# Fitting a helical minibinder to NusA

The starting design is a 63-residue minibinder with two helices, and the prediction cannot say with confidence how it sits on its target, the transcription termination factor NusA from Microcoleaceae. The target sequence used here may represent a single domain of that protein.

Target sequence: MAKDIDVDEEQLHRFIEALAAFQQVTTEKLQSVETSWNQCDQTWKGASKNQLTTDFVRTKQAIESALAAGDDAQKWLERFNEIVREFERY

Starting design: MKEELKKELKETAKETKKSADDVVKGPEELAKGSGTGSVEETVSKMAESIKKQASKAIAAAAE

Predicted starting complex, target first:
């Protein structure tokens, strides 16, 4: 039980840092392209808009799914670290 | 304008995938190099899920 955890703590910490960077950078880039999209969308009409709208929505949803997966991982790691700390301190 | 927006969308998807690939480097090496515990397996699965979702963004932008 006390040794369920067998992981290189330094590699785990690097993963946590990379994940935080991923979340921040990806959120900023998505917001930027969505802003550009919204500005263009208001003045644009026609069948080609419908195709590009579909591409934008699908891309946005996929990026949001990646961000959600990253957020879930961050929450799991925070809980995991709390559990490990309690074991070692007790 | 439309072409610039399509290009920006594709670039955003590419940068998302590149960042996701950077995230998975550590866990993939850890999972391959050690006798695996449940924590290492869980971390690798989370990283792979992130990579899989980011890859969908590339496919969506290419269409």
């Amino acid at each position: 039980m006390a040794k369920d955890i067998d992981v290189d703590e330094e590699q785990l910490h690097r993963f946590i840092e990379a994940l935080a960077a991923f979340q921040q950078v990806t959120t900023e880039k998505l917001q930027s392209v969505e802003t550009s999209w919204n500005q263009c969308d208001q003045t644009w009409k026609g069948a080609s808009k419908n195709q590009l709208t579909t591409d934008f929505v699908r891309t946005k949803q996929a990026i949001e799914s990646a961000l959600a997966a990253g957020d879930d991982a961050q929450k799991w790691l925070e809980r995991f670290n709390e559990i490990v700390r309690e074991f070692e301190r007790y | 304008m439309k072409e610039e927006l399509k290009k920006e969308l594709k670039e955003t998807a590419k940068e998302t995938k590149k960042s996701a690939d950077d995230v998975v480097k550590g866990p993939e090496e850890l999972a391959k190099g050690s006798g695996t515990g449940s924590v290492e397996e869980t971390v690798s699965k989370m990283a792979e899920s992130i990579k899989k979702q980011a890859s969908k963004a590339i496919a969506a932008a290419a269409e």

The structures are all computed, and every effect on binding is a judgment drawn from how a structure prediction model rates the interface, with nothing measured. Each step makes one or more substitutions in the baseline, meaning the best design so far, and is compared with it.

## Along the two helices

The first step, I50F in the binder's second helix, is predicted to bind more weakly than the starting design. Phenylalanine keeps the position hydrophobic but replaces a branched aliphatic side chain with a larger, flat ring. Neither design has a reliable placement on NusA, so there are no contacts to explain the loss. I50 stays.

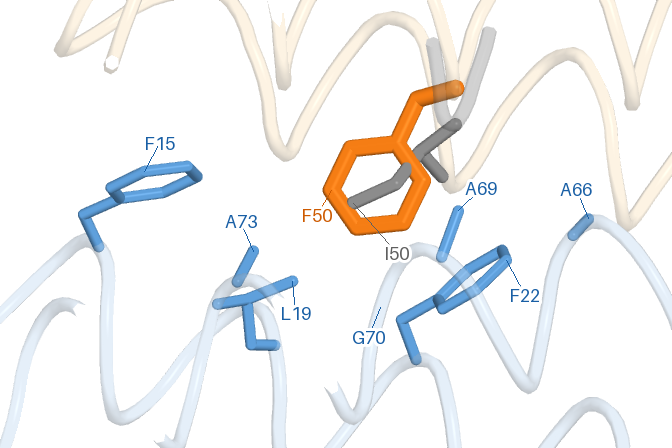
Binder substitution I50F with target residues including F22, A69 and G70, showing the old side chain in gray, the new one in orange and the target's residues in blue. The close-ups each come from a single predicted structure, whose polar contacts are dashed; some don't hold up in repeat predictions, and the text doesn't count them.

With K2R, at the start of the first helix, predicted binding is about the same. The variant does settle into a defined position, with R2 against the target's W44 and S48. Arginine keeps the positive charge, and its flat guanidinium group is a common partner for aromatic rings. A clearer placement brings no clear advantage here, however, and the substitution is not kept.

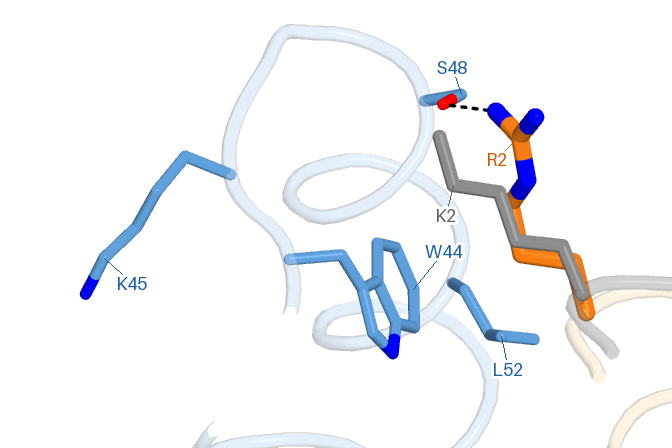
Binder substitution K2R beside the target's W44, K45, S48 and L52.

A20F/S49G changes a residue in each helix and is predicted to bind more weakly. It adds a bulky ring to the first helix and puts glycine, which tends to destabilize helices, in the second. Either could be costly, but they arrive together and the complex remains uncertain, so the cause is unresolved. Both are dropped.

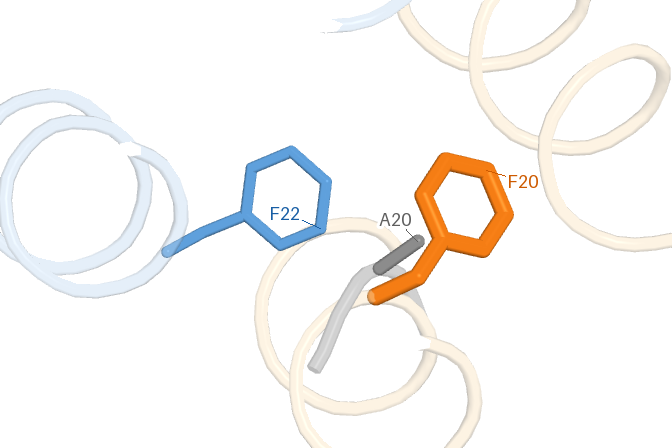
Binder substitution A20F with the target's F22.

The pair L5I/E8D, in the first helix, leaves predicted binding essentially unchanged. Both substitutions are conservative: isoleucine moves the branch closer to the backbone, and aspartate carries the same charge on a shorter side chain. There is still no dependable interface to inspect, and the starting design remains the baseline.

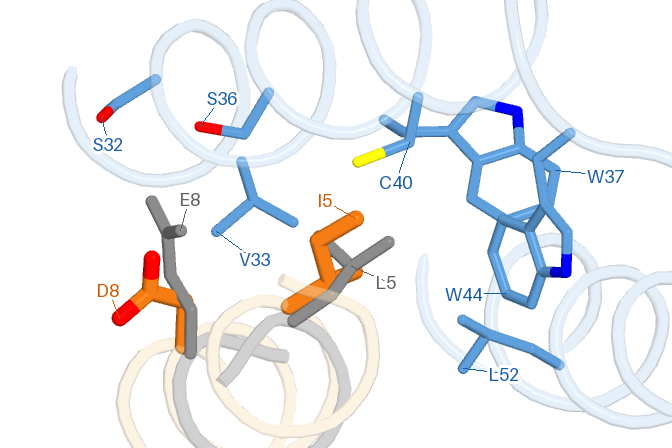
Binder substitutions L5I/E8D with target residues including S32, V33, S36, W37 and L52.

For A13D/M46L, the prediction is weaker binding. Aspartate brings a charge into the first helix and is a poorer helix former than alanine, while leucine replaces a flexible methionine in the second with a branched side chain. With the binder's position unsettled, contacts cannot tell us which matters. Neither is carried forward.

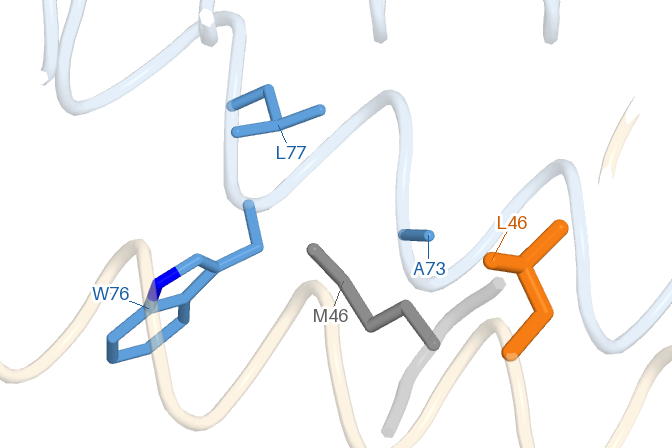
Binder substitution M46L near the target's A73, W76 and L77.

V23Y, farther along the first helix, is also predicted to bind more weakly. Tyrosine needs much more room than valine, and its hydroxyl needs water or a hydrogen-bond partner. Poor accommodation is a reasonable guess, though no trustworthy complex supports it. The binder keeps V23.

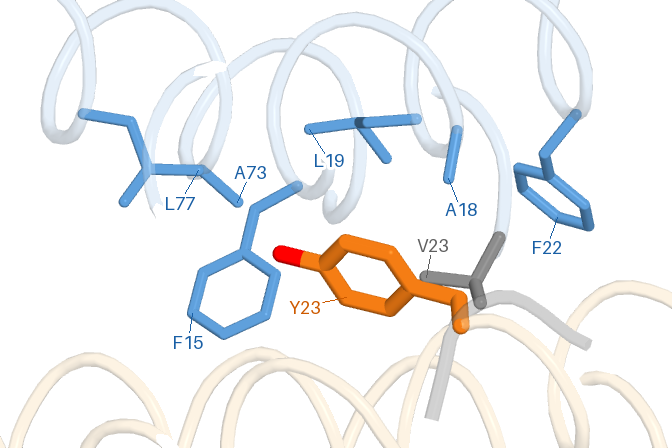
Binder substitution V23Y among target residues including F15, A18, L19 and F22.

At the end of the second helix, A61L makes no appreciable difference to predicted binding. Leucine suits a helix and offers more hydrophobic surface than alanine, but the binder still has no definite place on the target. The baseline stays as it is.

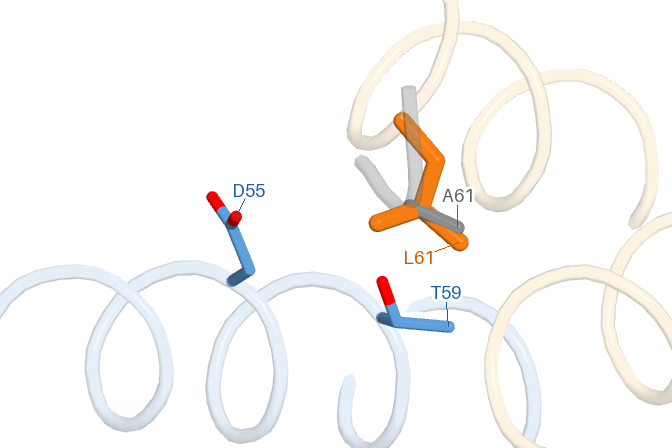
Binder substitution A61L with the target's D55 and T59.

## The N-terminus and the middle of the binding face

M1N/K2M, where the binder's N-terminus enters the first helix, is predicted to bind more tightly and becomes the baseline. The complex is now well defined: M2 lies against the target's W44 and S48, while N1 only brushes its C40. Methionine is flexible and nonpolar, which plausibly suits the broad ring of a tryptophan. Arginine reaches the same target residues without a gain, so contact alone seems insufficient. We cannot give M2 sole credit, since the change at position 1 may also contribute.

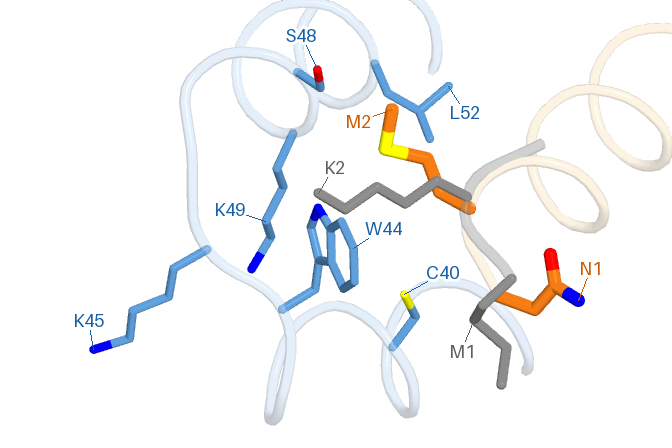
Binder substitutions M1N/K2M with target residues including C40, W44, S48 and L52.

Against this baseline, A13S/D22Y in the first helix is predicted to bind more weakly. Serine at position 13 grazes the target's T59, just as alanine does. Tyrosine at position 22 makes fuller contact with the target's A18 than aspartate does, so the contacts do not account for the decline. Lower helix propensity or the loss of a surface charge might, but the pair does not separate them. Both are discarded.

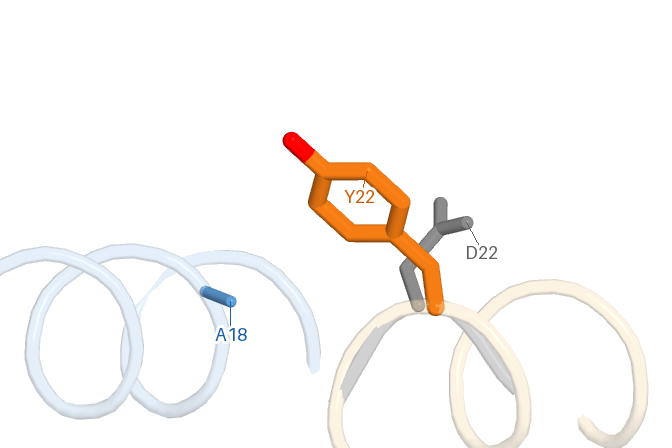
Binder substitution D22Y beside the target's A18.

M2E/I50K, with a substitution in each helix, is predicted to bind far more weakly. In the baseline, M2 meets the target's W44 and S48, and I50 nestles against its F22, A69 and G70. With both replaced, the binder no longer docks in a reliable way. These patches are largely nonpolar, so a likely reason is the cost of taking charged groups out of water without offering them a partner. How that cost divides between the positions is unknown, and M2 and I50 are both retained.

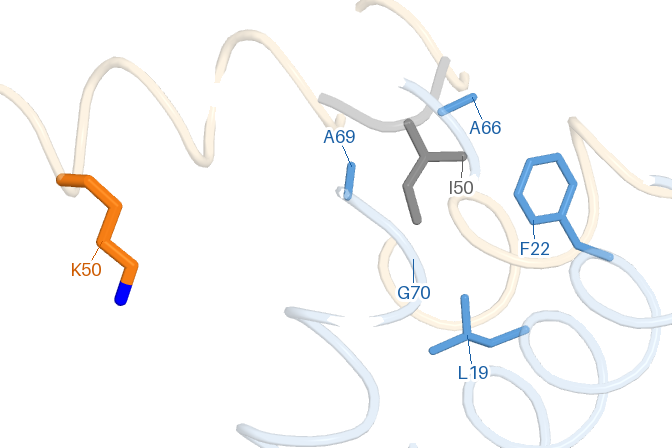
Binder substitution I50K, overlaid on the earlier design's pose, with the target's L19, F22, A66, A69 and G70.

## The first helix across the target's surface

P27A, late in the first helix, is predicted to bind far more tightly and is carried forward. Proline and alanine both rest on the target's F15, and the contacts change elsewhere. Binder residues E15, A20 and L30 gain packing against the target's K29, F22 and L12, respectively, while binder V39 loses its contact with target V7.

Proline lacks the amide hydrogen needed for a helical hydrogen bond and crowds the preceding turn. Alanine probably allows a more regular helix that meets the target better along its length, which would explain why a single substitution is felt several turns away.

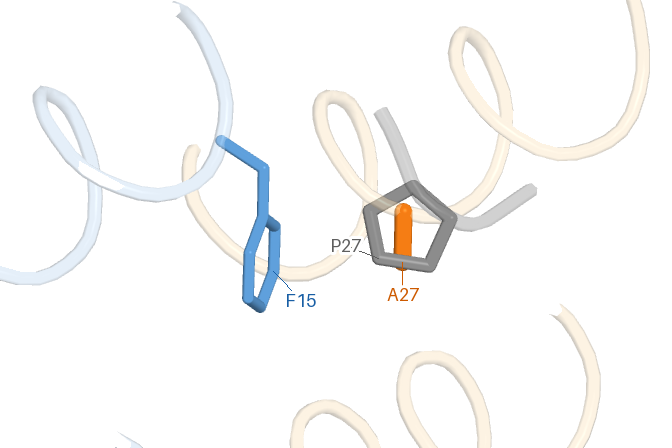
Binder substitution P27A with the target's F15.

Near the start of that helix, L5F leaves predicted binding about level. L5 already sits against the target's S36, W37, C40 and L52. The ring gives up C40 and reaches the target's V33, W44 and F56 while keeping the other contacts. Leucine may already fill this hydrophobic site adequately, so that a wider reach adds little. It stays in the baseline.

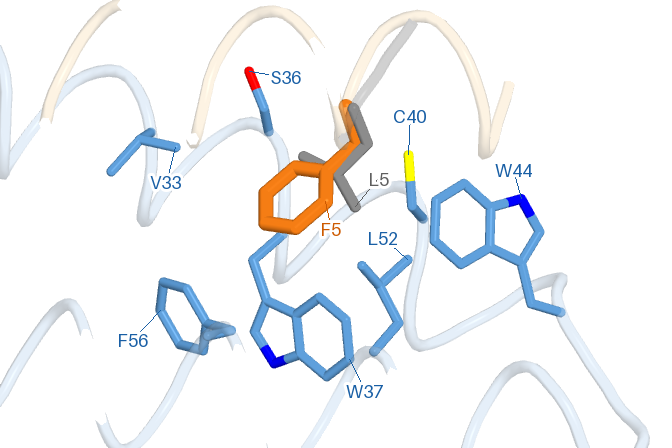
Binder substitution L5F among target residues including V33, W37, W44, L52 and F56.

T12E, two turns along, is predicted to bind far more weakly. T12 packs against the target's K29, and one might expect glutamate to form a salt bridge with that lysine. Instead, the placement of the whole binder becomes uncertain. Much of a lysine side chain is hydrocarbon, and a compact threonine may fit alongside it where a longer, charged group cannot. A nearby opposite charge is no guarantee of a useful pairing, and T12 is kept.

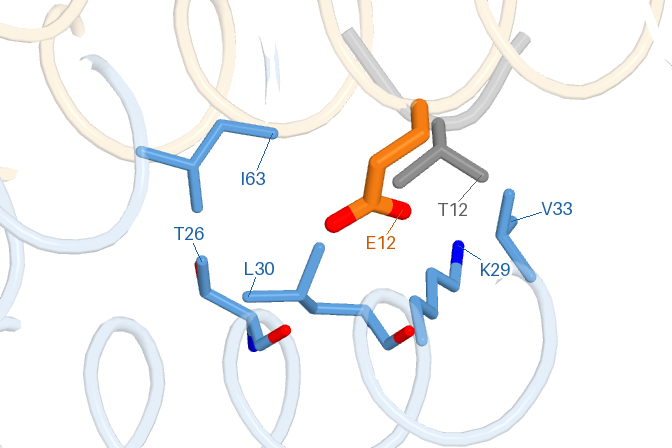
Binder substitution T12E with the target's T26, K29, L30, V33 and I63.

## Around the turn between the helices

G33S, at the end of the first helix, has little effect on predicted binding. Glycine makes only glancing contact with the target's D8, a loop residue, whereas serine packs against it and forms a hydrogen bond. Such a bond may simply replace those that both groups would otherwise make with water. The serine is not adopted.

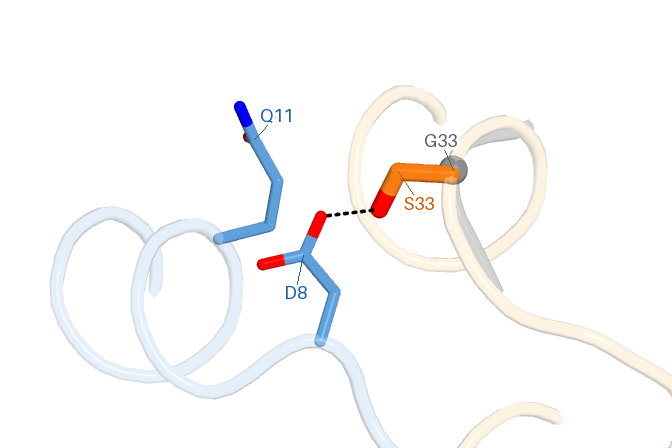
Binder substitution G33S near the target's D8 and Q11.

With V39W/M46V in the second helix, the design is predicted to bind far more weakly. Tryptophan keeps the contacts of V39 with the target's W76 and F80 and adds its V7. At position 46, methionine reaches the target's A73 and W76, but valine reaches only A73. Elsewhere, binder L30 gains target F15 and binder A20 loses target F22.

The large ring may push the binder out of position, the shorter side chain may leave a gap beside target W76, or both may happen. Neither substitution is tested alone, and neither is kept.

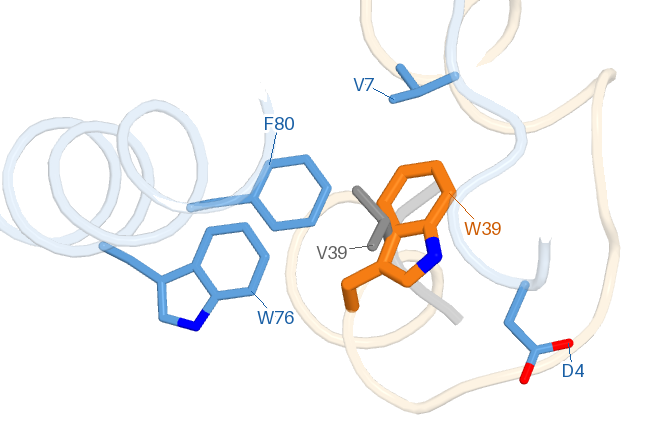
Binder substitution V39W with the target's D4, V7, W76 and F80.

## Along the target's N-terminal stretch

G26T/E63N is predicted to bind more tightly, and both substitutions enter the baseline. In the first helix, G26 scarcely meets the target's F15, whereas T26 fits against its R14, F15 and A18. A hydrogen bond also appears between binder S38 and target D4. At the binder's C-terminal tip, residue 63 only skims the target's Q51 and D55 before and after.

The contacts suggest that threonine fills space left empty by glycine. However, removing a negative charge near target D55 could also help, so the gain belongs to the pair.

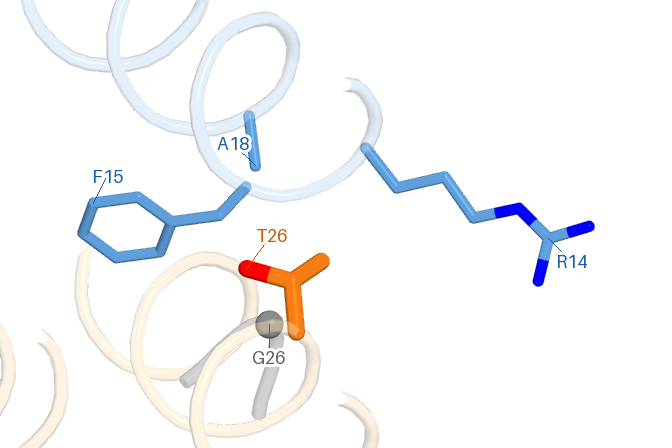
Binder substitution G26T beside the target's R14, F15 and A18.

S19L, in the middle of the first helix, is predicted to bind about as tightly as the baseline. Leucine retains serine's contact with the target's F22 and extends to its V25, but binder T26 loses contact with target A18. Added hydrophobic packing in one place may be offset by a looser fit in another. S19 remains.

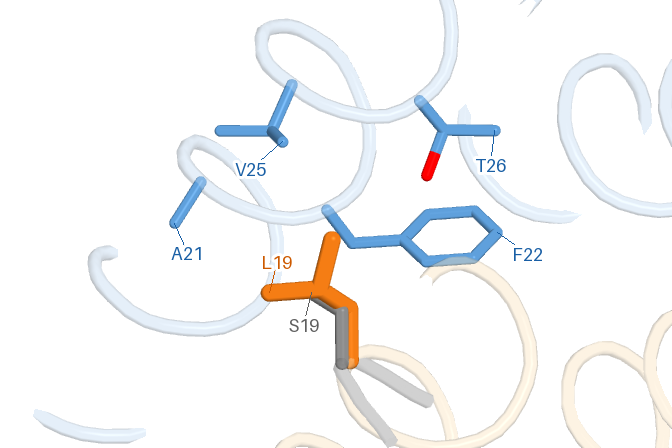
Binder substitution S19L with the target's A21, F22, V25 and T26.

K10I/G33S, both in the first helix, likewise leaves predicted binding much the same. Position 10 has no consistent contact with NusA as either lysine or isoleucine. G33 has none in this baseline either, while serine again packs against the target's D8 and hydrogen-bonds to it. A salt bridge also forms between binder K6 and target D55. As with G33S alone, the added polar contacts bring no clear benefit, perhaps because water competes for them, and the pair is set aside.

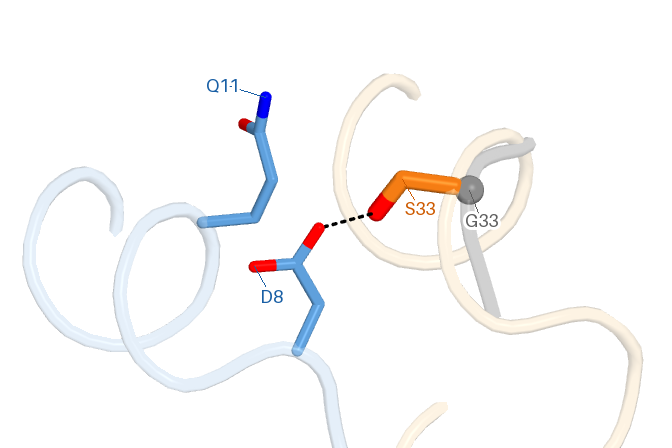
Binder substitution G33S alongside the target's D8 and Q11.

## The whole interface

The best design carries M1N/K2M/G26T/P27A/E63N. It is predicted to bind far more tightly than the starting design, and its interface is modelled with confidence.

Final design: NMEELKKELKETAKETKKSADDVVKTAEELAKGSGTGSVEETVSKMAESIKKQASKAIAAAAN

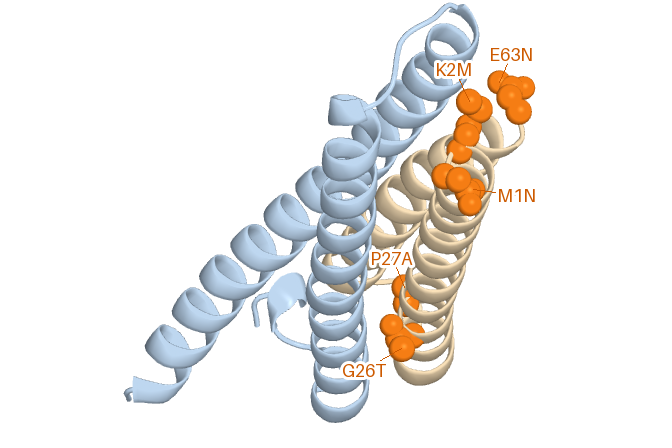
The final complex, with the target in pale blue, the binder in pale orange and the side chains that differ from the start as orange spheres.

The predictions favor a binder that lays a largely nonpolar face of both helices against NusA. At the N-terminal end, binder M2 covers the target's W44 and L52, L5 meets its W37 and L52, and L9 meets its V33 and F56. Position 5 accepts leucine or phenylalanine. Binder E8 supplies hydrogen bonds to the target's S32 and S36, while position 12, against target K29, favors a compact, neutral threonine over glutamate.

Around the target's F15 and F22, the favored binder side chains are modest in size: A20, V23, T26 and A27, with alanine in place of proline the clearest individual gain. On the second helix, the preferred set is hydrophobic, with V39 against the target's W76 and F80, M46 spanning its A73 and W76, and I50 against its F22, A69 and G70.

The predictions argue against proline at binder position 27, glutamate at 12, and, at least in the starting design, tyrosine at 23 or phenylalanine at 50. They also disfavor charging positions 2 and 50 together, or enlarging 39 while shortening 46. Extra contacts at 5, 19 and 33 make little difference. What they appear to reward most is an uninterrupted first helix, with side chains sized to the nonpolar surfaces they cover.